# A nanobody against a GYD family protein

## The starting interface

Our starting design was a nanobody of 112 residues, modelled against a helical face of a GYD family protein from an unclassified Candidatus Omnitrophota organism. None of these binders was made or tested, so every structure and every effect on binding is a computed prediction.

The target: MAHFVVLASFTDKGIAAIKDTAKRAKSFRELASTFGVKISTIYWTMGRYDVVLTLEASSDESVAALLMKAGSLGNLKSETLRAFSESEISSLVSKL

The starting nanobody: EVQLVESGGGLVQAGGSLRLSCVASGITLRDSVRAWYRQPPGNERDWVATIFIGLAFLADSVKGRFTVSRDNAKNTLYLQMNSLEPEDTATYYCWDVDHRIWGQGTLVTVSS

Folding the sequences together gives this model.
Amino acid sequence: MAHFVVLASFTDKGIAAIKDTAKRAKSFRELASTFGVKISTIYWTMGRYDVVLTLEASSDESVAALLMKAGSLGNLKSETLRAFSESEISSLVSKL
Amino acid sequence: EVQLVESGGGLVQAGGSLRLSCVASGITLRDSVRAWYRQPPGNERDWVATIFIGLAFLADSVKGRFTVSRDNAKNTLYLQMNSLEPEDTATYYCWDVDHRIWGQGTLVTVSS
């Protein structure tokens, strides 16, 4: 399973309908499961970003499709980081 | 109104094949996220396959054995299941994410 960190900000549309943010998160969990993507955490954050998520998936394509579908709804803009667990980093470093 | 109706389930021996269909009425298939789930006896529903904008996504447990496809003219989603195993025994459901609707399901039983 590959790990991802998604850093998101509300669009003008997204902040205008901020009362829906928890409902939109439930819809996003349903959408993610339909692409075989596991959501590990969701936090609403202060500062540079408004929402931070962690995801697990077996393919980059599944995450890309999920984020494209979610983004087409117009409420969030996001950037995605491919992430590595402590055990994955230990394994990678052992090969240097 | 809006409905998803699955068909094609039945009893099949291990190693066999089945093709499931999910016909939609009242909604169009073309731009929606449409998926197959299955519920083994006494267990939770598990994701099986999804089609979105012509791209197919499959659970690891069925990759290489199952394929998902669509026929937009018939408004129908298909699940081709090959090399069936007893562990594939389940009720198979069609799910439309955008309209948040489930079909009634079609039972697949794989005997050894």
């Amino acid at each position: 399973m590959a790990h991802f960190v998604v850093l998101a900000s509300f669009t003008d549309k997204g902040i205008a309908a901020i009362k829906d943010t928890a409902k939109r998160a439930k819809s996003f969990r349903e959408l993610a499961s339909t692409f075989g993507v596991k959501i590990s955490t969701i936090y609403w954050t202060m500062g540079r970003y408004d929402v931070v998520l962690t995801l697990e998936a077996s393919s980059d394509e599944s995450v890309a499709a999920l984020l494209m579908k979610a983004g087409s709804l117009g409420n969030l803009k996001s950037e995605t980081l491919r992430a590595f667990s402590e055990s994955e980093i230990s394994s990678l470093v052992s090969k240097l | 109104e809006v409905q998803l109706v699955e068909s094609g389930g039945g009893l099949v021996q291990a190693g066999g094949s089945l093709r499931l269909s999910c016909v939609a009425s009242g909604i169009t298939l073309r731009d929606s996220v449409r998926a197959w789930y299955r519920q083994p006896p006494g267990n939770e529903r598990d994701w099986v396959a999804t089609i979105f904008i012509g791209l197919a996504f499959l659970a690891d447990s069925v990759k290489g054995r199952f394929t998902v496809s669509r026929d937009n003219a018939k408004n129908t989603l298909y699940l081709q299941m090959n090399s069936l195993e007893p562990e594939d025994t389940a009720t198979y459901y069609c799910w439309d994410v955008d309209h948040r609707i489930w079909g009634q399901g079609t039972l697949v039983t794989v005997s050894s």

Numbering runs sequentially along each chain, without an antibody numbering scheme.

The nanobody lay across two helical stretches of the target, one running through Ser27 to Phe35 and the other through Glu61 to Lys69. Binder residues Val33, Trp47, Thr50, Phe52 and Phe57 gathered around the target's Phe35. Next door, the target's Thr34 formed hydrogen bonds with the binder's Tyr37, Trp47 and Thr50. CDR3 supplied salt bridges, from Asp98 to the target's Lys69 and from Arg100 to its Glu30.

Each candidate carried one replacement and was compared with the current lead, the best design up to that point.

## Around the target's Glu30 and Phe35

We begin in CDR3 with V97F, at a valine that rested against the target's Thr34. This replacement was predicted to make the binder stickier toward the target, and the candidate became the current lead. Phe97 lay against the target's Glu30 and Leu31, while the binder's Val33 picked up contact with Thr34. The larger ring presumably covered nonpolar surface along the helix that valine could not reach.

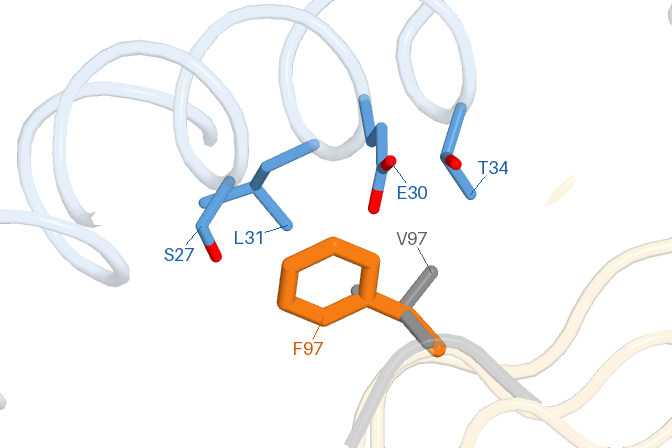
V97F beside the target's Ser27, Glu30, Leu31 and Thr34, with the old side chain in gray, the new one in orange and target residues in blue. Dashes in these pictures mark polar contacts in a single prediction; a bond that most other predictions lack is treated as absent in the text.

Next came F52T in CDR2, where the phenylalanine touched the target's Phe35 and Lys69. The predicted grip loosened sharply, and the lead stayed as it was. The variant could not be placed on the target with confidence, so we have no new contacts to read. A short, partly polar threonine probably left bare the surface that the ring had covered.

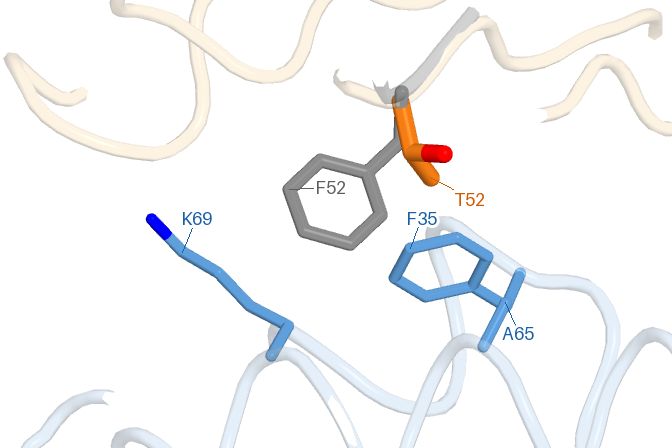
F52T laid onto the earlier design's pose, with the target's Phe35, Ala65 and Lys69.

Back in CDR3, R100K exchanged one positive residue for another. In the current lead, the arginine formed a salt bridge with the target's Glu30 and a hydrogen bond with its Ser27. The replacement probably made little difference to binding, as computed, and was not kept. Lysine preserved both interactions, which may explain the tie. Elsewhere, the binder's Tyr37 gained hydrogen bonds to the target's Ser33 and Thr34 backbone, and its Phe97 reached Ser27, without any clear benefit.

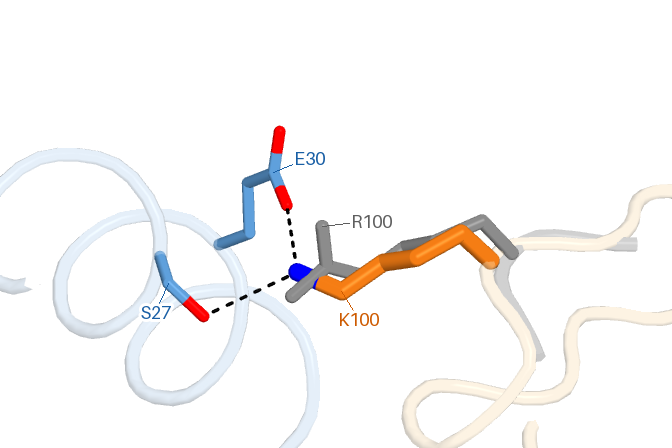
R100K with the target's Ser27 and Glu30.

Now consider F57N. This CDR2 phenylalanine bridged the two helices, touching the target's Phe35 on one and Glu61, Ser62 and Ala65 on the other. Predicted binding was greatly diminished, and the candidate was set aside. No reliable binding arrangement emerged. Asparagine is smaller and much more polar, and likely could not fill the space between the helices as a flat hydrophobic ring did.

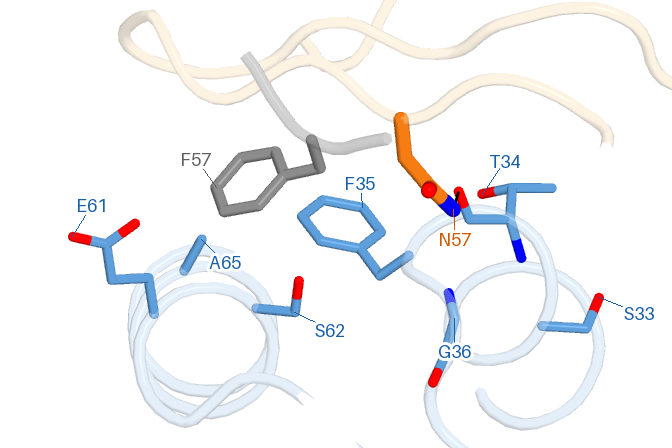
F57N near the target's Thr34, Phe35, Glu61, Ser62 and Ala65.

## The side facing the target's Lys69

F52W returned to the binder phenylalanine that leaned on the target's Phe35 and Lys69. It rendered the binder stickier in the model, and this candidate, now carrying V97F and F52W, took over as the current lead. Tryptophan kept the old partners and extended to the target's Ala65 and Met68. The binder's Tyr37 also gained hydrogen bonds to the target's Ser33 and the Thr34 backbone. The broader ring was the likely source of the gain, since methionine, alanine and the carbon chain of lysine all offer nonpolar surface.

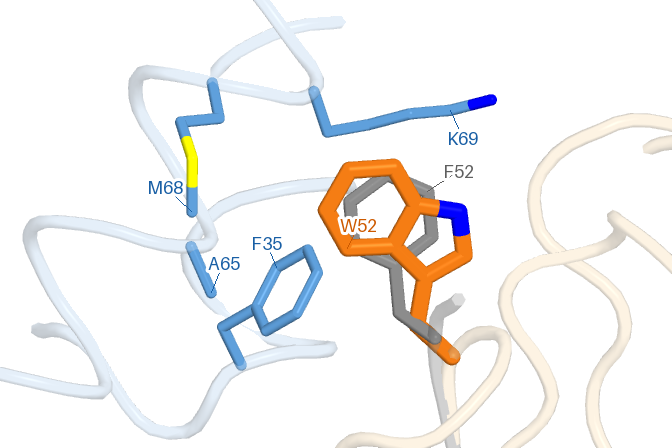
F52W with the target's Phe35, Ala65, Met68 and Lys69.

D98Y put an aromatic ring in place of the CDR3 aspartate that paired with the target's Lys69. The computed grip became far looser, and we kept the current lead. The model gave no trustworthy placement for this variant. Tyrosine cannot supply the negative charge for a salt bridge, and its bulk may also have been hard to accommodate. This one candidate could not separate those explanations.

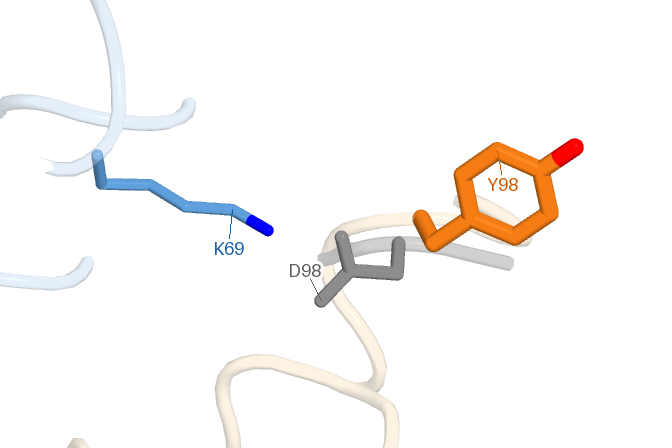
D98Y laid onto the earlier design's pose, with the target's Lys69.

With W52Q, glutamine replaced the tryptophan spread over the target's Phe35, Ala65, Met68 and Lys69. The prediction was that this severely impaired binding, so Trp52 stayed. Here too, the position of the binder was uncertain. Glutamine has reasonable length, but a flexible chain ending in an amide is probably a poor substitute for a broad, rigid ring.

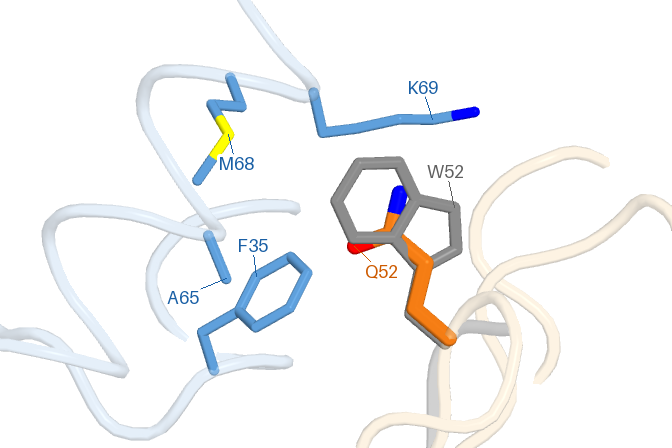
W52Q with the target's Phe35, Ala65, Met68 and Lys69.

We turn to D31E in CDR1, at an aspartate that only grazed the target's Lys69. Predicted binding was essentially unaffected, and the replacement was not carried forward. Glutamate made no lasting contact with the target. The same charge on a longer chain apparently mattered little at this fringe of the interface.

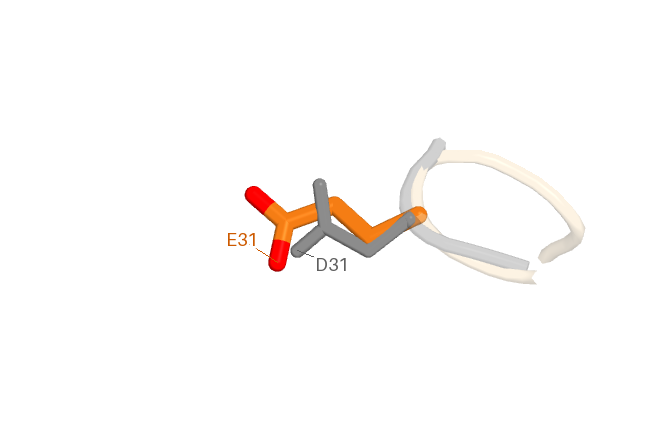
D31E, with no target residue close enough to be drawn.

## Across the CDR loops

F57H tried a different ring where the binder's phenylalanine met the target's Phe35, Glu61, Ser62 and Ala65. It left the binder less sticky in the prediction, and the lead was unchanged. Histidine still touched Phe35 and Glu61 and formed a hydrogen bond to Ser62, but it lost Ala65. The smaller, more polar ring seemed to do part of the packing job, which would explain why it cost less than asparagine had.

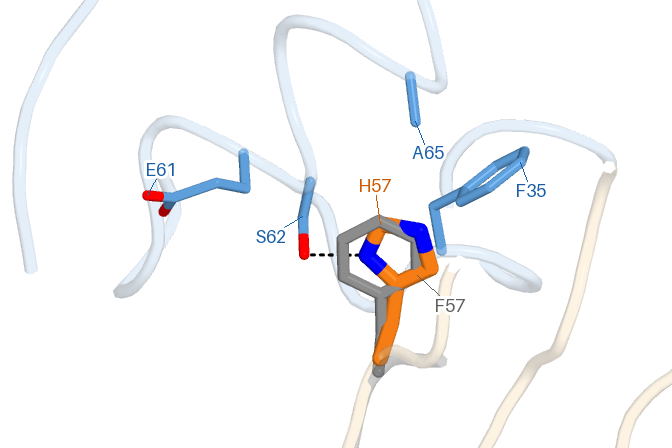
F57H with the target's Phe35, Glu61, Ser62 and Ala65.

R100K then came up again, this time in a lead containing Trp52. As before, the arginine engaged the target's Ser27 and Glu30. The predicted grip tightened, and the candidate became the current lead, carrying V97F, F52W and R100K. Lysine made the same hydrogen bond and salt bridge as arginine, so the contacts do not explain the gain. Given the earlier tie, the benefit may have depended on the surrounding sequence or partly reflected variation between predictions.

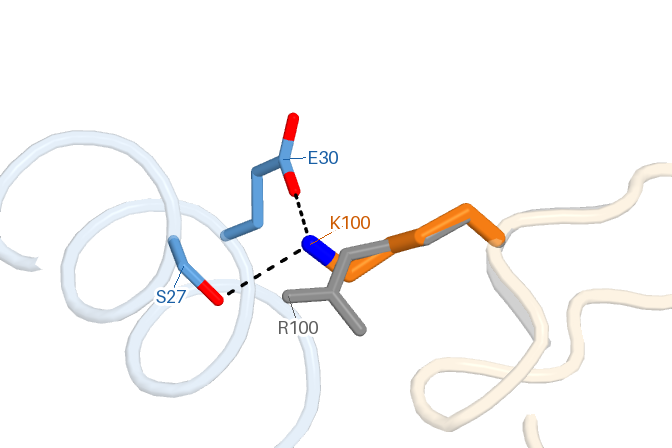
R100K in the Trp52 background, with the target's Ser27 and Glu30.

I53Y changed a CDR2 isoleucine that sat beside the binder's Trp52 but had no persistent contact with the target. By the model's estimate, it probably made no real difference to binding, and the isoleucine was retained. Tyrosine found no steady partner either. An added ring apparently offered nothing without target surface to lie against.

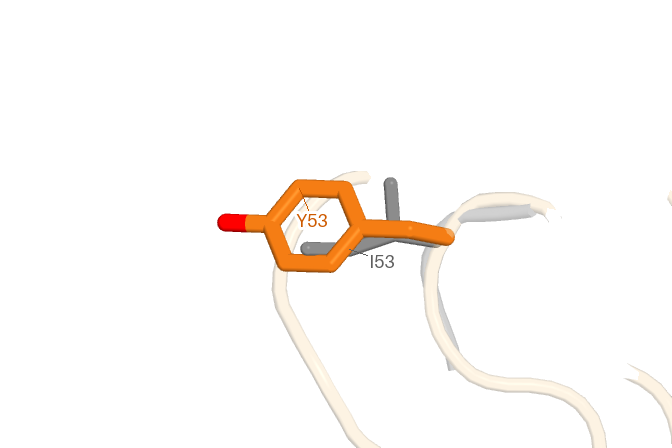
I53Y, with no target residue near enough to be shown.

Take F57Q next, again at the ring lying against the target's Phe35, Glu61, Ser62 and Ala65. Modelled binding was strongly diminished, and Phe57 remained. Glutamine touched Glu61 and Ser62 and hydrogen-bonded to both the side chain and backbone of Ser62, but it let go of Phe35 and Ala65. Elsewhere, the binder's Asp60 gained a hydrogen bond to the target's Ser58, while its Trp52 lost Ala65 and its Tyr37 lost a hydrogen bond to Ser33. The new polar contacts seemed unable to repay the lost packing. Phenylalanine had now outperformed three more polar alternatives.

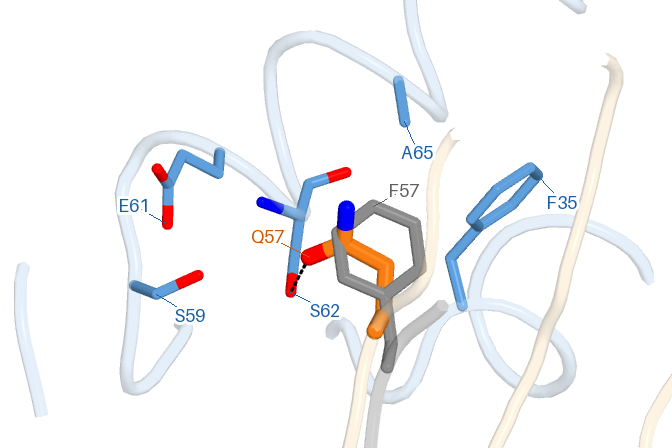
F57Q with the target's Phe35, Ser59, Glu61, Ser62 and Ala65.

R30K altered a CDR1 arginine that had no regular partner on the target. The binder was predicted to be about as sticky as before, and the current lead stood. Lysine likewise stayed out of steady contact, as one might expect for a conservative change away from the binding surface.

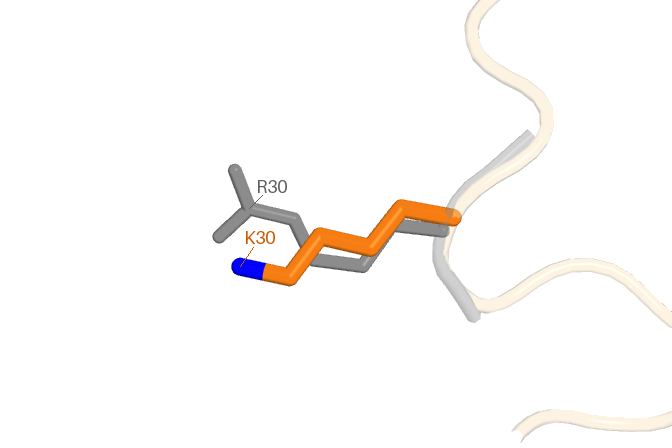
R30K, with no target residue within drawing range.

W52H placed a small aromatic ring where the binder's tryptophan covered the target's Phe35, Ala65, Met68 and Lys69. The expected grip loosened greatly, and the candidate was dropped. Histidine held on to Phe35 alone and made no contact with the second helix. Together with the threonine, glutamine and phenylalanine results, this suggested that the position needed a large hydrophobic face, and that aromatic character alone was insufficient.

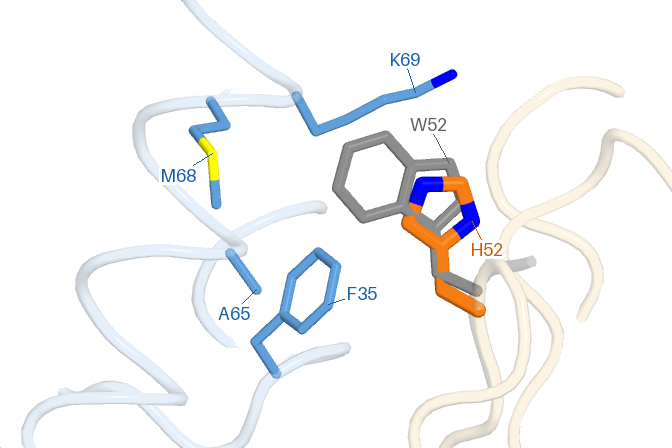
W52H with the target's Phe35, Ala65, Met68 and Lys69.

## Around the target's Thr34

T50N concerned a CDR2 threonine that nestled against the target's Thr34 and Phe35 and hydrogen-bonded to the Thr34 backbone. It probably impaired binding, according to the model, and was not adopted. Asparagine still touched both residues, but the hydrogen bond was gone. Although an amide can form such bonds, it likely sat at the wrong distance or angle to stand in for the hydroxyl.

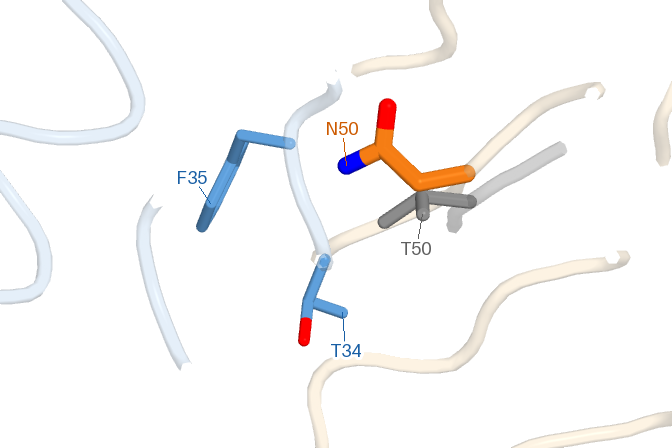
T50N with the target's Thr34 and Phe35.

Here is W95K, at the base of CDR3. In the current lead, this tryptophan both lay against the target's Thr34 and hydrogen-bonded to it. Predicted binding was much diminished, so the tryptophan stayed. Lysine formed a salt bridge with the target's Glu30 but gave up Thr34. The binder's Tyr37 also lost hydrogen bonds to the target's Ser33 and Thr34 backbone, and its Phe97 lost Ser27. The ring may therefore have helped seat its neighbours, a role that an extra ion pair could not fill.

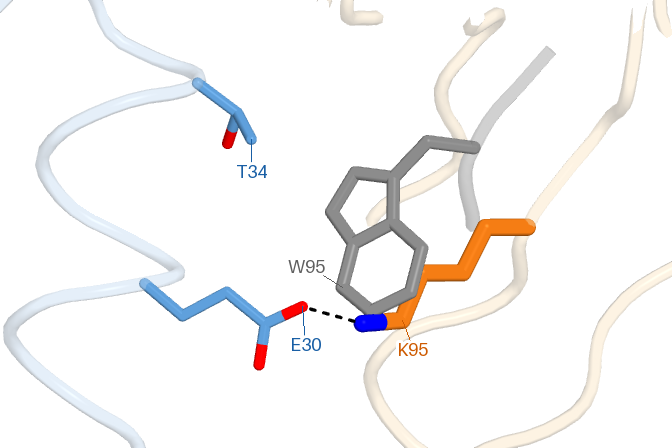
W95K with the target's Glu30 and Thr34.

## The whole interface

The best design combined V97F, F52W and R100K. It was predicted to bind far better than the starting nanobody, with a confidently modelled interface.

Its sequence: EVQLVESGGGLVQAGGSLRLSCVASGITLRDSVRAWYRQPPGNERDWVATIWIGLAFLADSVKGRFTVSRDNAKNTLYLQMNSLEPEDTATYYCWDFDHKIWGQGTLVTVSS

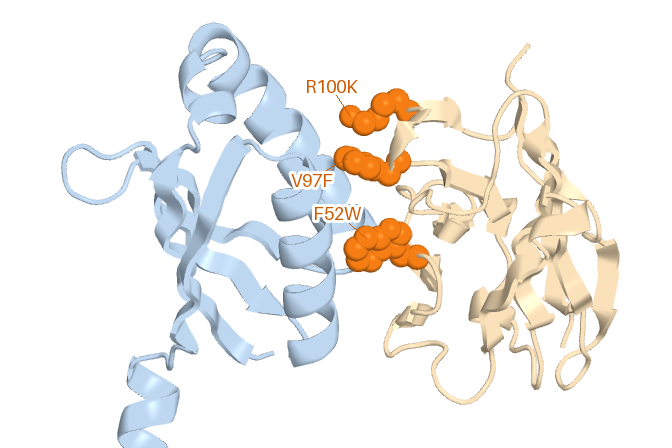
The whole final complex, with the target in pale blue, the binder in pale orange and the side chains that differ from the start as orange spheres.

So what did this target want from a binder? The predictions favored large hydrophobic rings around its Phe35 and the neighbouring helix. Tryptophan did best at binder position 52, reaching the target's Ala65, Met68 and Lys69, and phenylalanine did best at position 57. Along the first helix, phenylalanine at binder position 97 was preferred to valine and covered the target's Ser27, Glu30 and Leu31.

Around the target's Thr34, the models favored keeping the binder's Thr50 and Trp95, each combining close packing with a hydrogen bond. The binder's Val33, Tyr37 and Trp47 also contacted this region, though they were never varied. On the flanks, the favored charges were complementary: aspartate at binder position 98 for the target's Lys69, and a positive residue at 100 for its Glu30, with lysine matching or beating arginine.

The predictions argued against smaller, more polar side chains at binder positions 52, 57 and 95, even when they brought a new hydrogen bond or salt bridge. They also disfavored trading Asp98 for tyrosine or Thr50 for asparagine. The replacements tried at binder positions 30, 31 and 53, which had little or no contact with the target, left predicted binding about where it was.